Interviewer: How does a nanobody grip a helix whose greasy leucines sit among acidic and basic side chains? That is the problem posed by this CopG family transcriptional regulator from Frankiaceae, or possibly one domain of it.

The target is: MAVQTEIPRERVSYYLSKPIIDAVERLTLELSLELGKRVTKADVVDGLLTLGLDQRAKLVREIRKSKGL

The starting nanobody is: QVQLQESGGGLVQAGGSLRLSCAGSGRLSSADLIAWFRQAPGKEREFVSSILVSKDSPVYRDSVKGRFTIARDNAANAVYLQMNSLKPEDTAVYYCAAYDKSLDRHYWGQGTQVTVSS

This is the structural model for those sequences.
């Protein structure tokens, strides 16, 4: 096994909508069950952001919707 | 410690209904999440529905929303999956599962076969 490179982690806080908070909490439970290993909120948030960060056009559309634009 | 047993599977024609039951040997109310998964031959197991025990709050995969209903019955120590408007694509082995977050334990049933014929 090759030497593993550590990725720095920091604690940050965001104000999120209640439905998103609830969905993340539910996903930690569902994925912990599905994968047979404990999944944390950090794992879920990192994973969702990884999937979404290169989806610029979809993100613009979502933000326009939330702002009534 | 919980052991799960599914029942209620079988052969049904497209458009028909089945109700799956999941009984626990211990208290299902002690779990944080109870869920149904399914696996068709040659495919990966996939999520179908879950219910958060503390909030009695269900969620469904998109393809079954409006056709399937998950519900708990604490008196019977059971969870059900009511499956309506069944399609051949719903053919699979259905598994009941539960997760206890504080103990980090997952429990799976052995599965019940659902076959939907056209």
């Amino acid at each position: 096994m090759a030497v593993q490179t550590e990725i720095p982690r920091e604690r940050v806080s965001y104000y999120l909508s209640k439905p998103i908070i609830d969905a993340v909490e539910r996903l930690t439970l569902e994925l912990s069950l599905e994968l047979g290993k404990r999944v944390t909120k950090a794992d879920v948030v990192d994973g969702l952001l990884t999937l979404g960060l290169d989806q610029r056009a979809k993100l613009v559309r979502e933000i326009r919707k939330s702002k009534g634009l | 410690q919980v052991q799960l047993q599914e029942s209620g599977g079988g052969l049904v024609q497209a458009g028909g209904s089945l109700r799956l039951s999941c009984a626990g040997s211990g208290r299902l109310s002690s779990a944080d999440l109870i869920a149904w998964f399914r696996q068709a031959p040659g495919k990966e197991r996939e999520f179908v529905s879950s219910i958060l025990v503390s909030k009695d709050s269900p969620v469904y995969r998109d393809s079954v929303k409006g056709r399937f209903t998950i519900a708990r019955d604490n008196a019977a120590n059971a969870v059900y999956l009511q499956m309506n408007s069944l399609k051949p694509e719903d053919t699979a082995v259905y598994y009941c599962a539960a997760y206890d977050k504080s103990l980090d334990r997952h429990y799976w049933g052995q599965g019940t076969q659902v076959t939907v014929s056209s």

Designer: Every structure and outcome here is computed, with binding inferred from modelled complexes rather than measured. Numbering is sequential along each chain, not by an antibody scheme. The site runs along the target's helix from K18 to E34 and into the G36–R38 loop.

Interviewer: Judge the binder's S57→E mutant, in CDR2: does predicted binding drop?

Designer: No, it holds steady. Serine hydrogen-bonds to target R26, and glutamate forms a salt bridge instead, keeping the backbone bond. Pairing the charges brings no net gain, so serine stays.

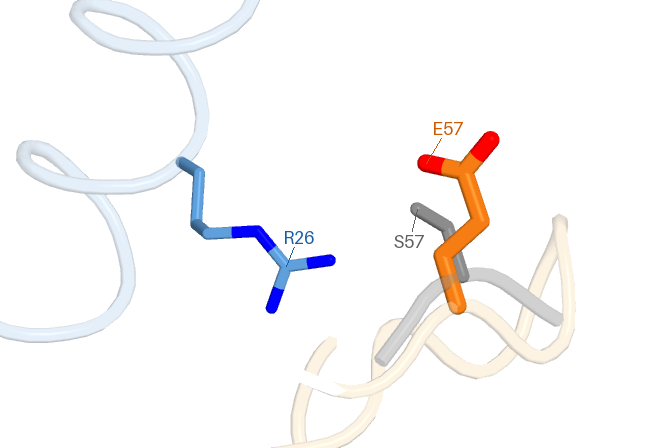
S57→E beside target R26, with the old side chain gray, the new one orange and the target blue. These views use one predicted model apiece and draw its polar contacts as dashes; the description keeps to bonds found in a majority of the models.

Interviewer: Tighter or looser after L52→I, also in CDR2?

Designer: Neither, in the prediction. Both isomers rest against target R26, so moving the branch seems to matter little.

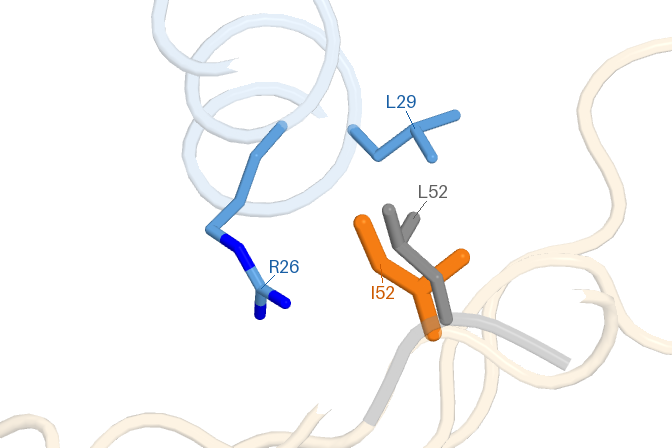
L52→I with target R26 and L29.

Interviewer: Does V59→H, in CDR2, make the association less stable?

Designer: No, it is predicted to become more stable. Valine only leans on target R26. Histidine keeps that contact and hydrogen-bonds to target E30, although binder S50 loses its bond to R26. A polar ring plausibly suits this charged pair better. This mutant becomes the current lead.

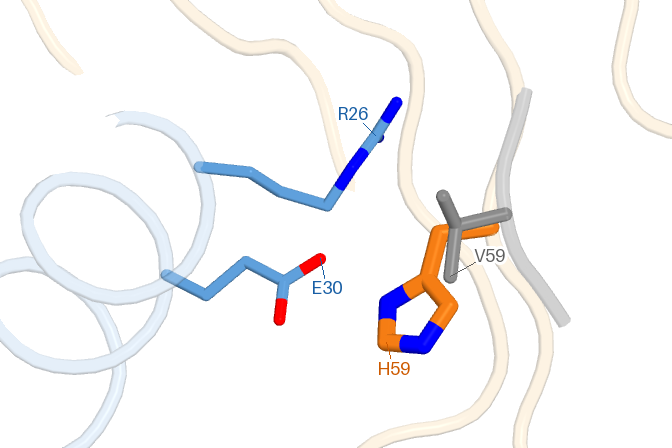
V59→H with target R26 and E30.

Interviewer: True or false: with S102→A in CDR3, the binder no longer binds as well as the current lead.

Designer: False; it is expected to bind just as well. Serine only grazes target R38, and alanine makes no lasting contact, so little is at stake.

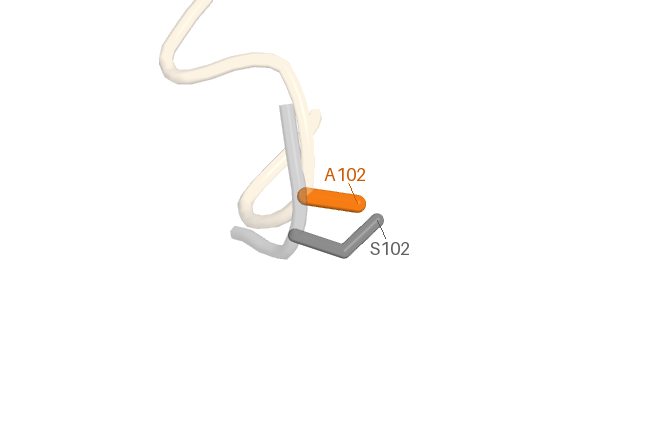
S102→A, with no target residue close enough to draw.

Interviewer: True or false: S57→I would outperform the current lead.

Designer: False, the models have them tied. Isoleucine gives up serine's hydrogen bonds to target R26, while binder H59 gains one to that arginine, which may compensate.

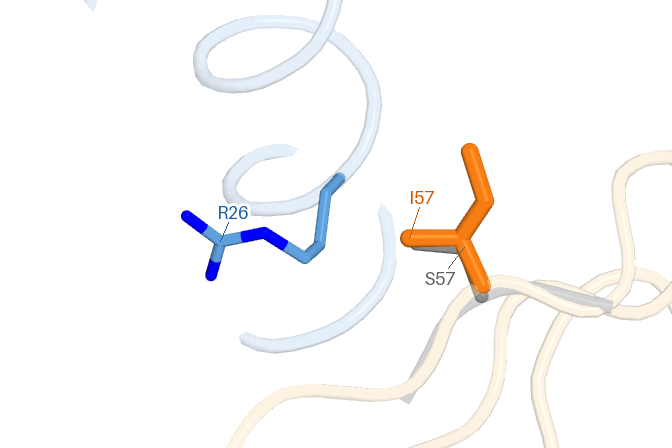
S57→I with target R26.

Interviewer: Judge P58→A, in CDR2: does binding drop?

Designer: No, computed binding holds. Proline and alanine both just brush target R26, and the rigid ring appears dispensable.

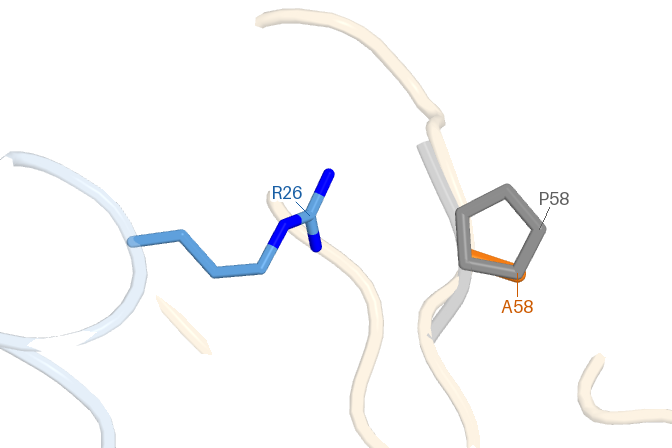
P58→A with target R26.

Interviewer: Tighter or looser after S50→K, in CDR2?

Designer: Far looser, by prediction. Serine fits against target E30 and hydrogen-bonds to it. With lysine, the complex has no reliable modelled arrangement, so there are no new contacts to read. Crowding is one possible cause.

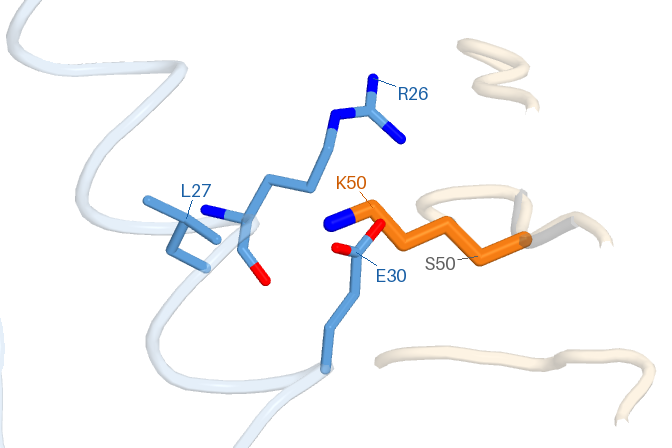
S50→K laid onto the earlier design's pose, with target R26, L27 and E30.

Interviewer: Does S102→D make the association less stable?

Designer: No, predicted stability is about the same. An acid might pair with target R38, which serine grazes, but aspartate never settles against the target.

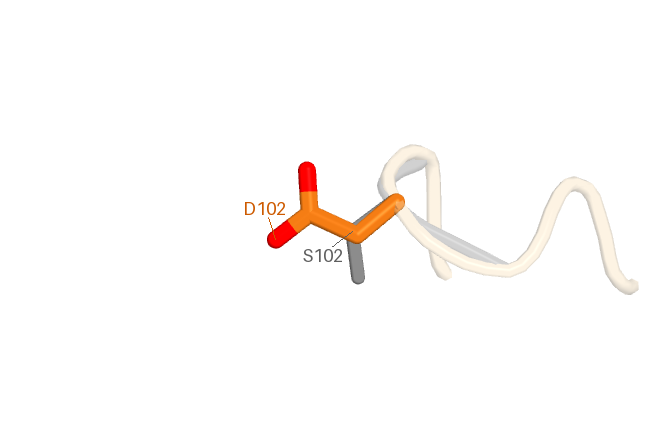
S102→D, with no target residue near enough to show.

Interviewer: True or false: with H106→R in CDR3, the binder falls short of the current lead.

Designer: False; it is predicted to bind better. Histidine rests on target G36. Arginine lies along the target's L33, G36 and K37 and hydrogen-bonds to the backbone of S32 and K37. Its reach and hydrogen-bond donors probably suit the carbonyls where the helix ends. It joins H59 in the current lead.

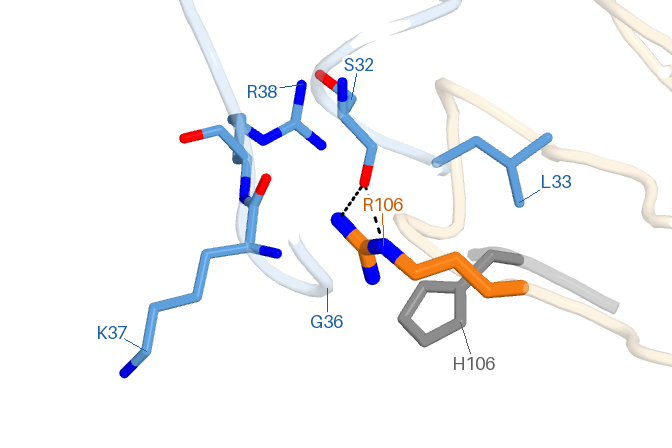
H106→R with target S32, L33, G36, K37 and R38.

Interviewer: True or false: D56→N, in CDR2, would outperform the current lead.

Designer: False, a tie is predicted. Neither residue keeps contact with the target. Binder S57 loses a hydrogen bond to target R26, at no evident cost.

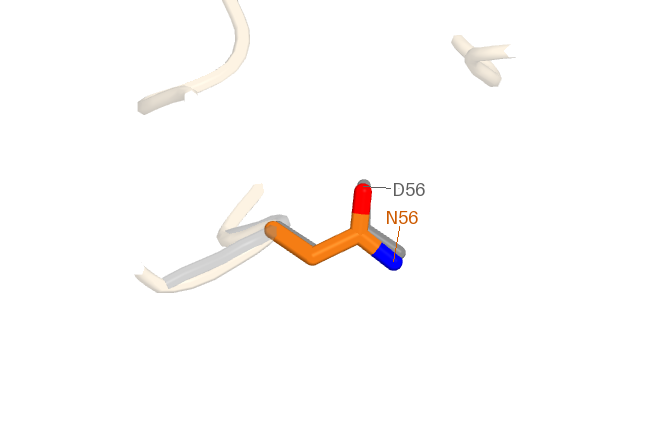
D56→N, with no target residue within drawing range.

Interviewer: Judge L33→K, in the binder's CDR1: does binding drop?

Designer: Yes, predicted binding drops sharply. The leucine nestles against target L29 and E30, whereas the lysine mutant yields no trustworthy docking. I infer that this spot needs nonpolar packing more than a charge near E30.

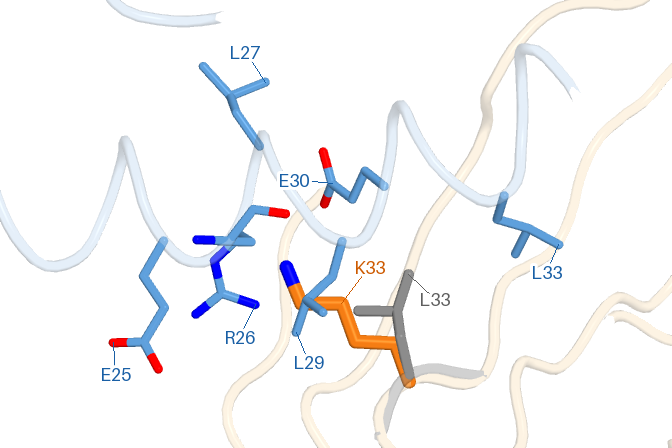
Binder L33→K laid onto the earlier design's pose, with target E25, R26, L27, L29, E30 and L33.

Interviewer: Tighter or looser after P58→T?

Designer: Neither, as modelled. Threonine loses proline's faint touch on target R26. Binder K55 gains a salt bridge to target E25, binder H59 switches its hydrogen bond from E30 to R26, and binder S57 loses one to R26. These shifts apparently cancel.

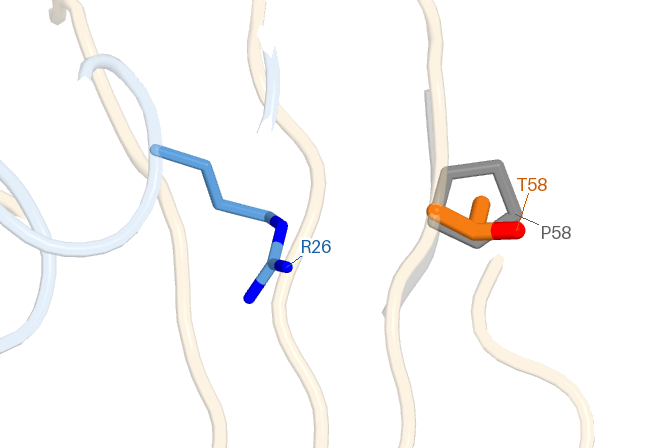
P58→T with target R26.

Interviewer: Does A98→K, in CDR3, make the association less stable?

Designer: No, computed stability is much the same. Both residues hardly meet target L33, which suggests the longer side chain points away from the interface.

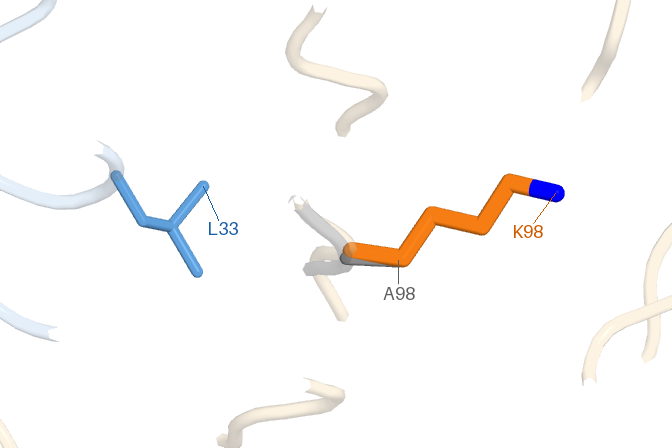
A98→K with target L33.

Interviewer: True or false: with S50→K, now alongside R106, the binder no longer matches the current lead.

Designer: True, it is predicted to bind far less well. Lysine replaces serine's hydrogen bond to target E30 with a salt bridge, but sits near the positive target R26. Binder F47 and H59 lose contacts with E30, and binder S57 loses a bond to R26. Repulsion and displaced neighbours probably outweigh the new pairing.

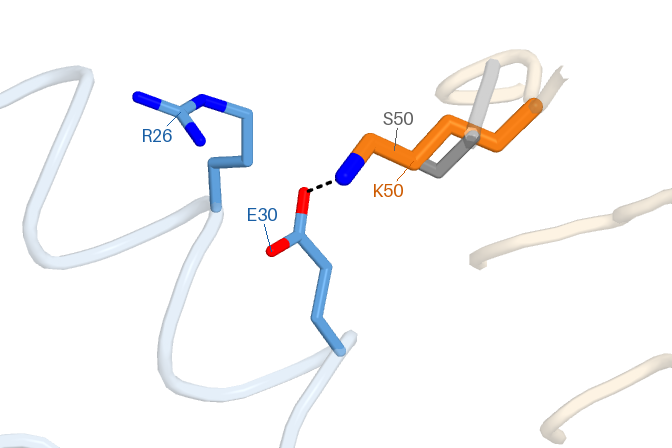
S50→K with target R26 and E30.

Interviewer: True or false: L52→W would outperform the current lead.

Designer: True, according to the prediction. By now, leucine only skims target R26 and L29. Tryptophan spreads across D22, E25, R26 and L29. Its broad ring likely covers helix surface that neither leucine nor isoleucine can span. The current lead now carries W52 too.

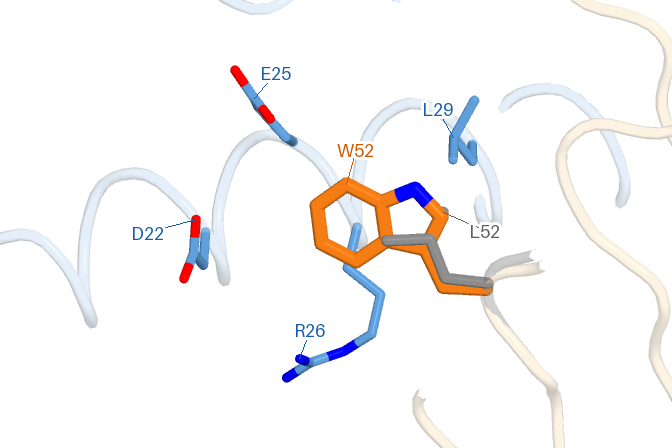
L52→W with target D22, E25, R26 and L29.

Interviewer: Judge A97→I, in CDR3: does binding drop?

Designer: Yes, steeply in the model. Both residues press on target L33, but with isoleucine, the binder's framework W108 loses its contact there. Binder L33 and H59 gain some packing, evidently not enough. The extra bulk may spoil an already snug fit.

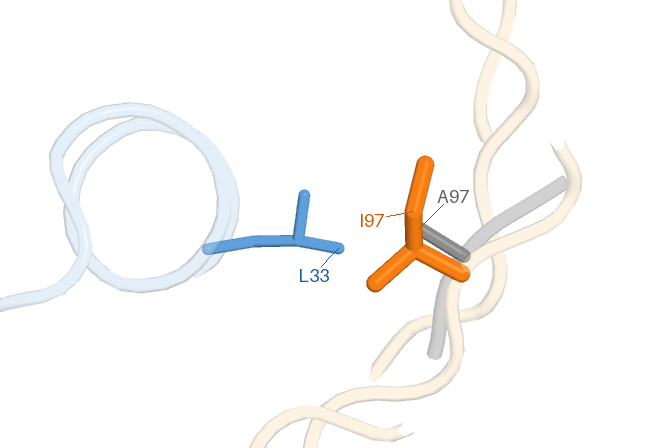
A97→I with target L33.

Interviewer: Tighter or looser after Y99→D, in CDR3?

Designer: Much looser, the prediction says. Tyrosine covers target L29, S32 and L33. Aspartate keeps only L33, although it and binder D104 both gain salt bridges to target R38. Binder W52 also loses target L29, H59 its bond to E30, and R106 its bond to S32. The ring seems to organize contacts that charge pairs cannot replace.

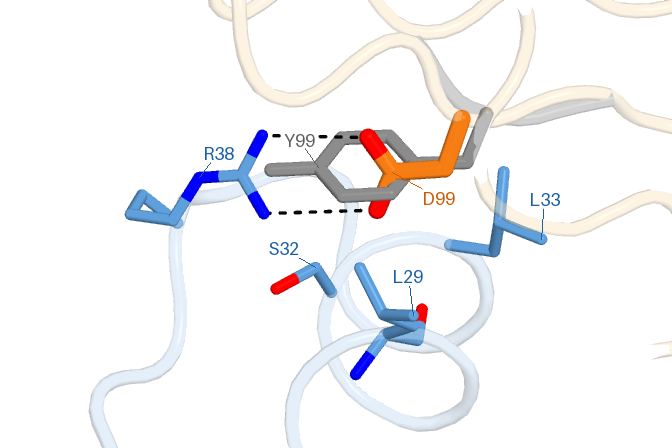
Y99→D with target L29, S32, L33 and R38.

Interviewer: Does S50→M make the association less stable?

Designer: Yes, far less stable in the prediction. Methionine leans on target R26 instead of bonding to E30, and binder H59 loses its E30 bond too. Since long side chains fare badly here with or without charge, size is a likely shared cause.

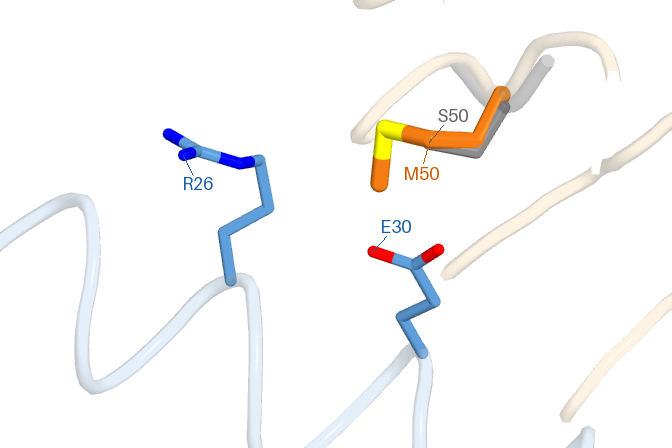
S50→M with target R26 and E30.

Interviewer: Which design comes out best overall?

Designer: The one carrying L52→W/V59→H/H106→R. It is predicted to bind far better than the start, though its modelled interface is only moderately confident.

Its sequence is: QVQLQESGGGLVQAGGSLRLSCAGSGRLSSADLIAWFRQAPGKEREFVSSIWVSKDSPHYRDSVKGRFTIARDNAANAVYLQMNSLKPEDTAVYYCAAYDKSLDRRYWGQGTQVTVSS

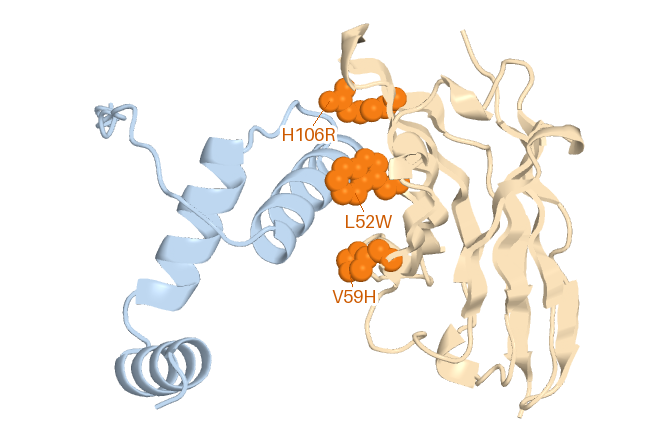
The whole final complex, with the target pale blue, the binder pale orange and side chains that differ from the start as orange spheres.

Interviewer: What does this target want from a binder?

Designer: The predictions favor nonpolar cover for the target's L29 and L33, supplied by the binder's leucine at 33, aromatic ring at 99 and small alanine at 97. Framework F37 and W108 also contact target L33, though neither is tested. Around that core, they favor a broad aromatic at binder position 52, a small hydrogen-bonding residue at 50, histidine at 59 between target R26 and E30, and arginine at 106 to reach the target's backbone.

Binder positions 56, 57, 58, 98 and 102 tolerate the replacements tried but gain nothing. The predictions argue against bulk at 50 or 97 and against trading the packing at 33 or 99 for charge. Charged as this target is, no replacement that adds a salt bridge improves predicted binding.